# Substitutions in a minibinder against a bacterial thiamine-binding domain

The target was a bacterial thiamine-binding protein domain-containing protein.

Target sequence: MAIMQLNIIPLGTQTPSVGQYVAEVQEVLRREGVPHELTDMGTIIEGEPQALFALAARLHGLPFSGGVQRVVTQLVLDERRDKDVTLGDKTAAVQARLA

Starting binder sequence: GYEEVARELANMNSFQKAILLFQIFARIKRDGDPEAMRRLREFIRSQRLSFGSLARQARRMLKILRADGDSDPEEVEAMEEFARLMEELYREQ

A model of the two together, with the target as the first chain:
Amino acid sequence: MAIMQLNIIPLGTQTPSVGQYVAEVQEVLRREGVPHELTDMGTIIEGEPQALFALAARLHGLPFSGGVQRVVTQLVLDERRDKDVTLGDKTAAVQARLA
Amino acid sequence: GYEEVARELANMNSFQKAILLFQIFARIKRDGDPEAMRRLREFIRSQRLSFGSLARQARRMLKILRADGDSDPEEVEAMEEFARLMEELYREQ
Repeated sequence: MAIMQLNIIPLGTQTPSVGQYVAEVQEVLRREGVPHELTDMGTIIEGEPQALFALAARLHGLPFSGGVQRVVTQLVLDERRDKDVTLGDKTAAVQARLA
Repeated sequence: GYEEVARELANMNSFQKAILLFQIFARIKRDGDPEAMRRLREFIRSQRLSFGSLARQARRMLKILRADGDSDPEEVEAMEEFARLMEELYREQ
């Protein structure tokens, strides 16, 4: 299990609409049952490392469908294997917060 | 108006908000419409936004643009101006 911080940055001064790809990202995550949280540091997504990289590649492509011509995607993937943990010990560790 | 934009902002983190607002800002700047820019500034000021966070996100995006020697100089200039606006609004809070 790993945690990924993901930021998708569409670039270009003549990009069409940003709202559509943001909604599509959230809909993909919701529809596929991917545990995630929106934070000021980015979208936090939990999952298996290979699945997270594949997800990031797919989400990276979404702004291009809306006519964006350049996307920079930043991700930080944090996988820990240096401690013995059970699946139950590593709950979605960030408490839900309403700010 | 900006009612639809305000609704979109409510479902975004600070990074996504910075991207949305920058795209609107850059479009108006490119169009050279001072009245539209004034209205955009008034809208942004009226929102309950974390301008410090938005400024930091804009500076992160600016750093990305500047690390690339082939970035569009007009986009670099617009991002710097947007970052300065967010910093100005932060200081006004």

All structures and binding outcomes here were computed, and none was measured.

## Helix 2 and the loop leading into it

Design 1 carried N13→Q. In the starting binder, loop residue N13 lay against target T39 and hydrogen-bonded to its backbone. Predicted binding was weaker. No reliable pose emerged, so the new contacts were unknown, but glutamine's extra methylene may have pushed the amide past a backbone partner that could not easily follow it. The starting binder remained the running best.

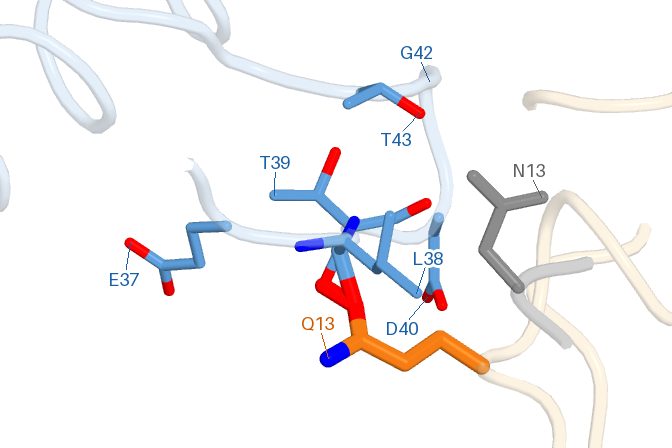
N13→Q beside target L38, T39 and D40, with the old side chain in gray, the new one in orange and target residues in blue. The close-ups each come from a single predicted structure, whose polar contacts are dashed; a bond that most other predictions lack is treated as absent in the text.

Design 2 combined Q16→A and I19→V in helix 2, where Q16 had rested on target V22 and I19 on target P10. The pair was predicted to impair binding and was dropped. The calculation could not place this binder with confidence. Both side chains had become shorter, which probably left nonpolar target surface less well covered, although their separate effects were unresolved.

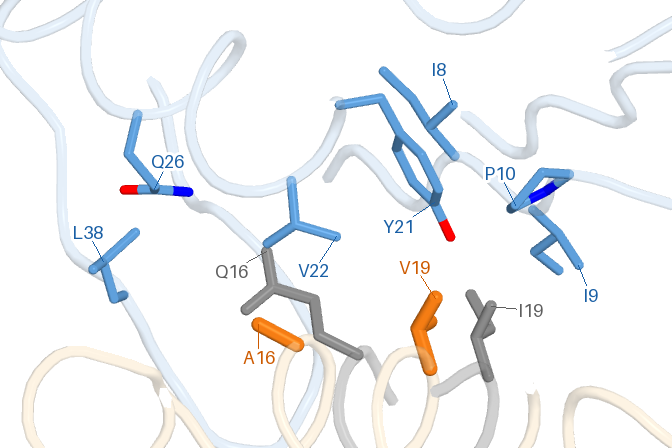
Q16→A and I19→V near target I9, P10, Y21 and V22.

Design 3 introduced R30→K farther along helix 2, at an arginine that only grazed target T13 and Q14. The substitution was predicted to be tolerated, with no clear gain. Lysine still brushed T13, and one long cation apparently served as well as another at this edge. R30 was retained.

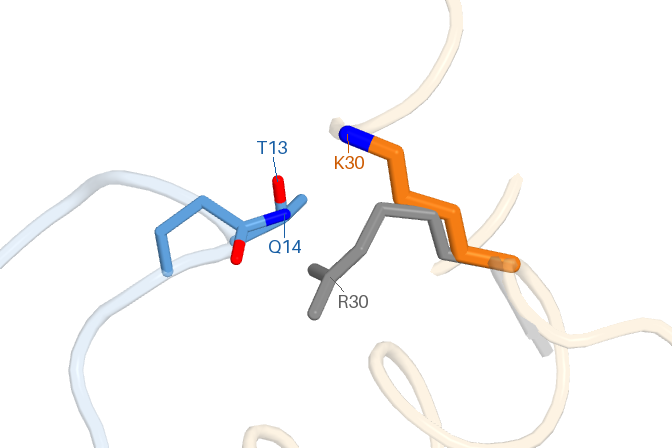
R30→K next to target T13 and Q14.

## Helix 4 and the polar contacts

In design 4, R60→K replaced a helix 4 arginine that made marginal contact with target M41. Predicted binding was essentially unchanged. K60 had no persistent target partner, and the backbone hydrogen bond from binder S14 to target D40 disappeared without evident cost. The arginine had probably contributed little, and the running best stayed as it was.

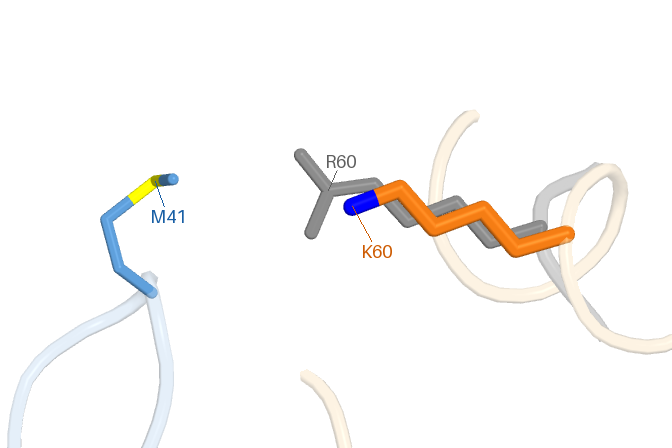
R60→K near target M41.

Design 5 paired Q23→N in helix 2 with S71→D in the loop after helix 4. Q23 had hydrogen-bonded to target T15 and leaned on V18, while S71 had hydrogen-bonded to target R70. The calculation disfavored the combination, which was not kept, and yielded no dependable pose. Asparagine may have been too short to reach the glutamine's partners. Aspartate might seem suited to R70, but binder D68 already formed a salt bridge there, and a second carboxylate could have crowded it. Either substitution could have been responsible.

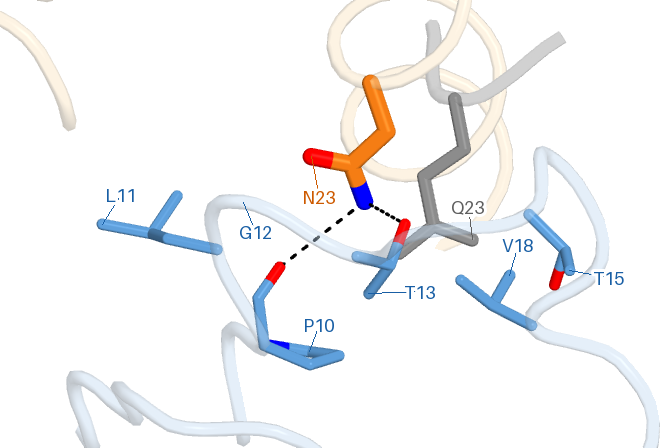
Q23→N with target T15, V18 and the stretch from P10 to T13.

Design 6 made the substitution S53→H in helix 4, where serine had scarcely reached target D40. It was predicted to improve binding. The larger imidazole lay against target M41, and contacts shifted elsewhere. Binder E8 hydrogen-bonded to the backbone of target G19, binder Q57 exchanged the D40 backbone for target Q74, and binder M61 reached target V72. Meanwhile, binder S14 lost a hydrogen bond to D40 and binder L65 left target L11. Histidine plausibly spanned a gap that serine could not, though the rearrangement may also have contributed. This design became the running best.

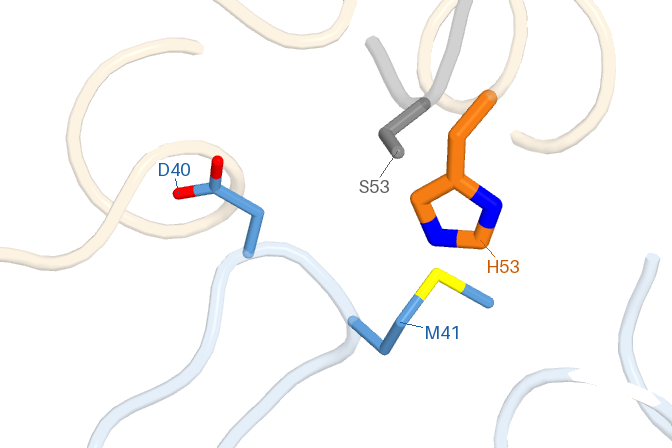
S53→H beside target D40 and M41, with the old binder superposed on the new pose.

Design 7 reversed a charge with R60→E. In the running best, R60 only skimmed target Q74 and L98. The calculation was largely indifferent to the reversal. Glutamate found no steady partner, and the backbone hydrogen bond between binder S14 and target D40 was again lost. With lysine and glutamate both accepted, charge at position 60 appeared unimportant. The substitution was not carried forward.

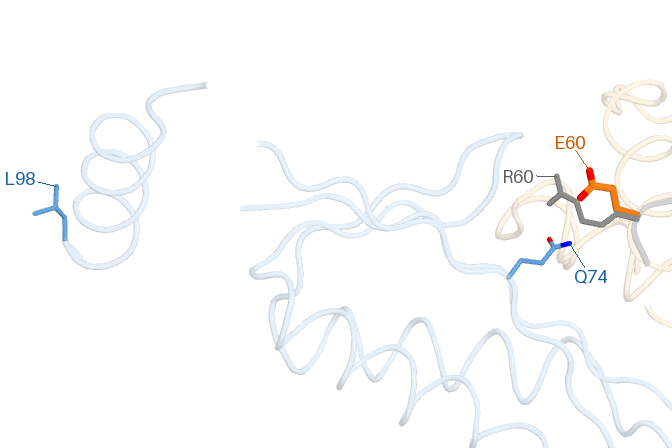
R60→E near target Q74 and L98.

## Helix 2 and the binder's periphery

Design 8 carried F15→L, at a helix 2 phenylalanine that sat on N7 and I9 of a target strand. Predicted binding was much stronger. Leucine kept both partners, while binder S14 and H53 gained hydrogen bonds to target D40 and binder Q23 regained its bond to target T15. Binder E8 lost its bond to G19, H53 left M41, and S14 no longer pressed closely on D40. A smaller, nonaromatic side chain probably fitted the strand surface better and let neighboring polar groups settle onto their partners. L15 joined H53 in the running best.

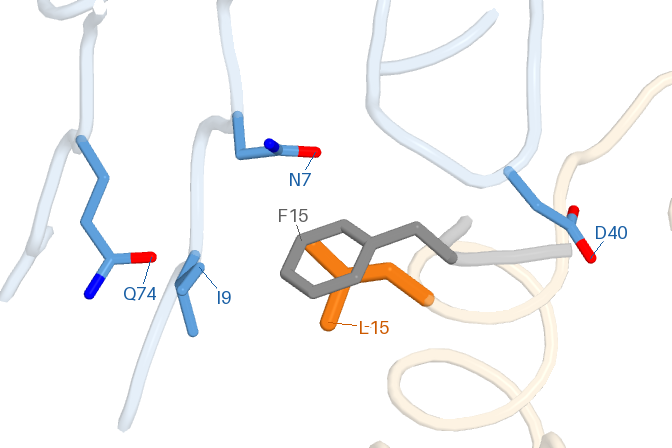
F15→L with target N7, I9, D40 and Q74.

Design 9 combined Q16→L with S71→D, altering the binder residues that touched target V22 and R70, respectively. The pair was predicted to destabilize the complex severely and was discarded. No trustworthy pose was obtained. Leucine might have been expected to suit a valine neighbor, but it is branched and lacks glutamine's polar tip. Because S71→D had also appeared in the disfavored design 5, the loss could not be assigned to leucine alone.

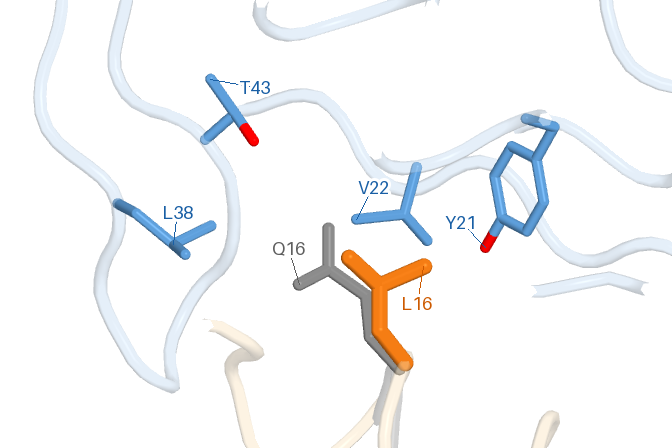
Q16→L near target Y21, V22, L38 and T43, with the variant superposed on the earlier design's pose.

Design 10 introduced N11→G in helix 1 and R66→E in helix 4. N11 had made only glancing contact with target L38, and R66 had no regular target partner. Together they were predicted to be advantageous. G11 still just touched L38 and E66 remained out of contact, so the contacts did not explain the gain. Glycine may have eased the turn out of helix 1, or the charge reversal may have improved overall electrostatics, but neither was tested separately. Both entered the running best.

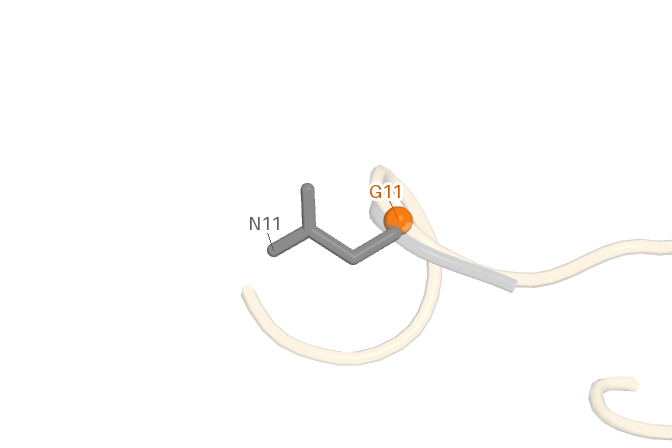
N11→G, with no target residue close enough to be drawn.

Design 11 made the single substitution Q16→H at the binder's contact with target V22. Predicted binding was far weaker, and Q16 was kept. Histidine still lay on V22, so a lost contact was not the explanation. Together with the alanine and leucine designs, this suggested that the site preferred glutamine's particular combination of length, flexibility and polarity, although only histidine had been examined alone.

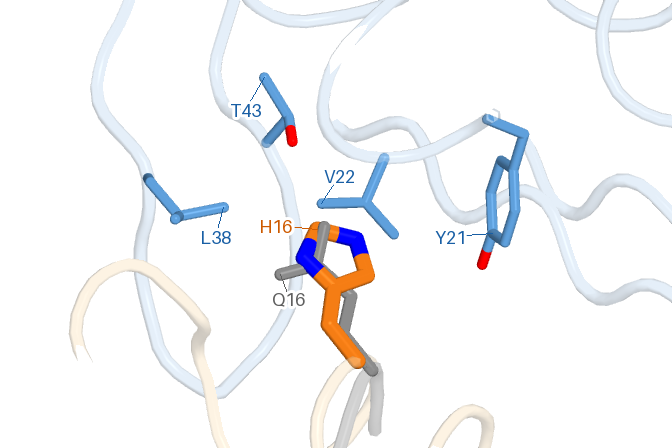
Q16→H among target Y21, V22, L38 and T43.

Design 12 coupled Q16→H, again at target V22, with E77→A, which removed a helix 5 glutamate lacking any lasting target contact. This pair was predicted to impair binding, though less than Q16→H alone, and was set aside. H16 stayed on V22, but binder M12 lost its hold on that residue. A77 made no steady contact. Alanine may have compensated slightly by favoring the helix, but the contacts gave no account of the smaller penalty.

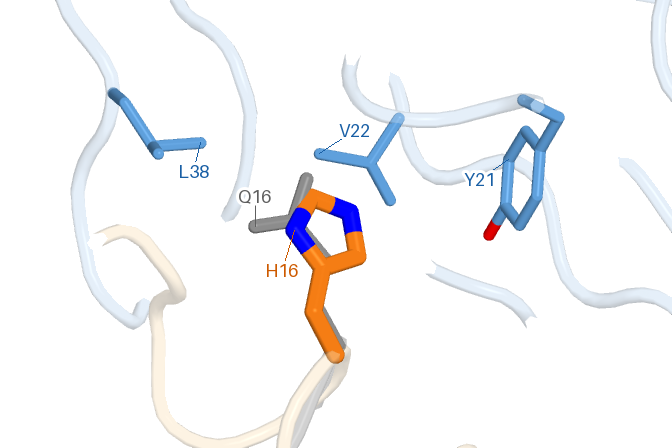
Q16→H beside target Y21, V22 and L38.

## Helix 4 near target I9 and M41

In design 13, M61→I replaced a helix 4 methionine that lay on target I9. The exchange was predicted to be neutral. Isoleucine preserved the I9 contact, and the hydrogen bond from binder H53 to target D40 lapsed without a clear penalty. Either hydrophobic side chain seemed able to cover this spot. The running best kept M61.

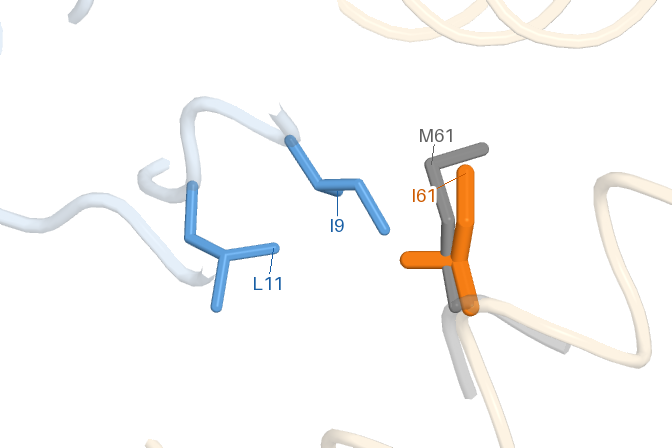
M61→I next to target I9 and L11.

Design 14 joined Q16→H with Q57→F. Binder Q16 had contacted target V22, whereas Q57, in helix 4, by then only brushed target D40. The calculation strongly disfavored the pair, and neither was adopted. H16 remained on V22, and F57 lay against target I9 and Q74. Binder S14 and L15 formed backbone-to-backbone hydrogen bonds with D40, but L15 lost I9, binder Q23 lost target V18, and binder M12 moved from V22 to V18. The new ring may have displaced L15, although Q16→H alone had already caused a large predicted loss.

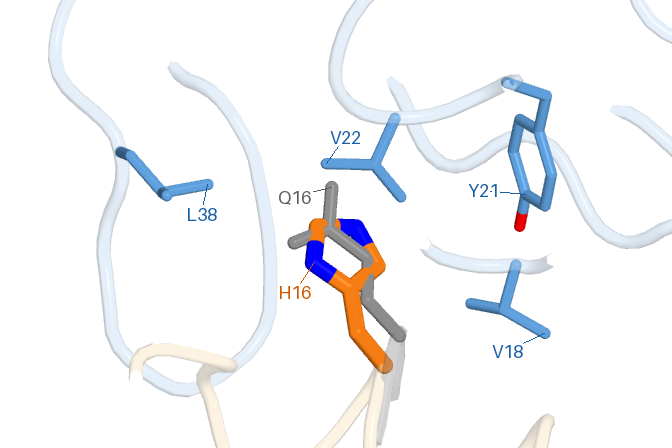
Q16→H with target V18, Y21, V22 and L38.

Design 15 carried S50→N in the loop before helix 4 and R56→Y within that helix. Neither original residue had a stable target contact. The combination was predicted to be highly damaging and was not retained. N50 just reached target D40, Y56 settled on target M41, binder R60 met target N7, and binder S14 gained a backbone-to-backbone hydrogen bond with D40. These added contacts did not explain the loss. Extra bulk may have strained the fit around D40 and M41, but the two substitutions could not be disentangled.

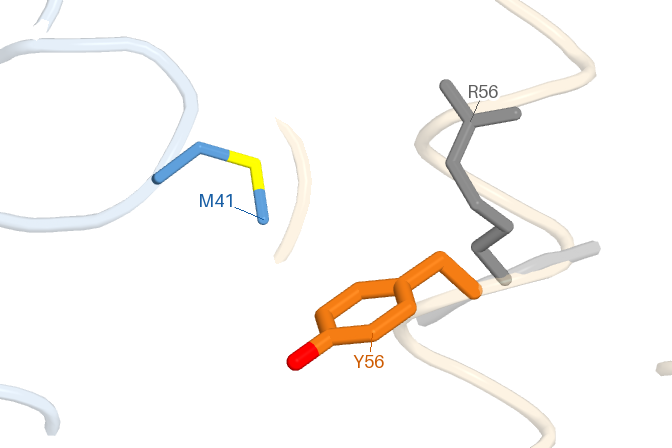
R56→Y beside target M41.

Design 16 introduced Q57→F alone, replacing the glutamine that lightly touched target D40. Predicted binding was much weaker. F57 took up a position on target I9, and, as in design 14, binder L15 lost I9 and binder Q23 lost target V18. Binder A26 also left target T13. New contacts from binder E8 to target G19 and between the backbones of binder S14 and target D40 did not compensate. The ring probably competed with L15 for the same surface and unseated helix 2. The running best was unchanged.

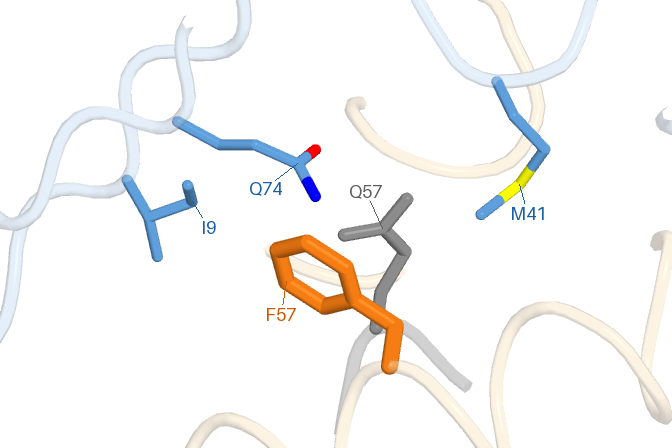
Q57→F near target I9, M41 and Q74, with the old binder superposed on the new pose.

## The interface as a whole

Design 10 was the overall best, carrying N11→G, F15→L, S53→H and R66→E. Its predicted binding was far stronger than that of the starting binder, and its interface was modelled with confidence.

Final binder sequence: GYEEVARELAGMNSLQKAILLFQIFARIKRDGDPEAMRRLREFIRSQRLSFGHLARQARRMLKILEADGDSDPEEVEAMEEFARLMEELYREQ

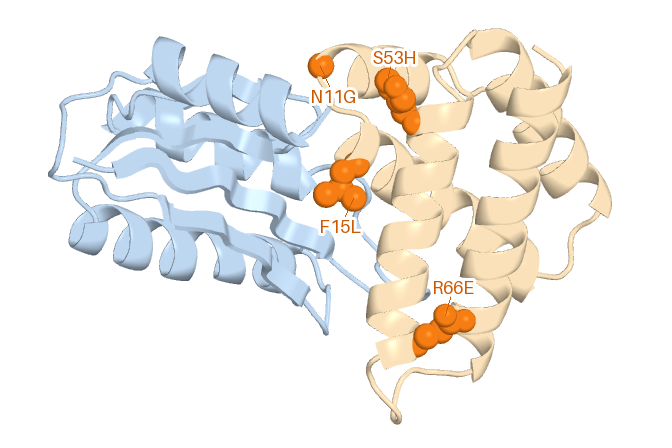
The final complex, with the target in pale blue, the binder in pale orange and side chains that differ from the start as orange spheres.

The predictions favored aliphatic side chains over the target's strands and adjoining loop, with binder L15, I19 and M61 on target I9, I64 on V72 and L65 on L11. Leucine was much preferred to phenylalanine at position 15, and methionine or isoleucine served at 61. Binder M12 and Q16 covered target V22, and Q23 covered V18. Every design that replaced Q16 was disfavored.

Around this core, the calculation favored polar groups of suitable reach: asparagine at binder position 13 for the backbone of target T39, and histidine at 53, which joined S14 at target D40. Binder D68 and S71 engaged target R70, and E75 bonded to the backbone of target G12, although none was varied alone. Positions 30 and 60 tolerated the charged alternatives tried, even though R60 bonded to target Q74 in the final model.

The predictions argued against lengthening N13, placing histidine at 16, or crowding target I9 with an aromatic ring from position 57. On the weaker evidence of paired substitutions, they also discouraged shortening Q16, I19 or Q23, placing leucine at 16 or aspartate at 71, and introducing N50 with Y56. Additional contacts alone did not ensure stronger predicted binding, and side chains that left helix 2 well seated appeared to matter more.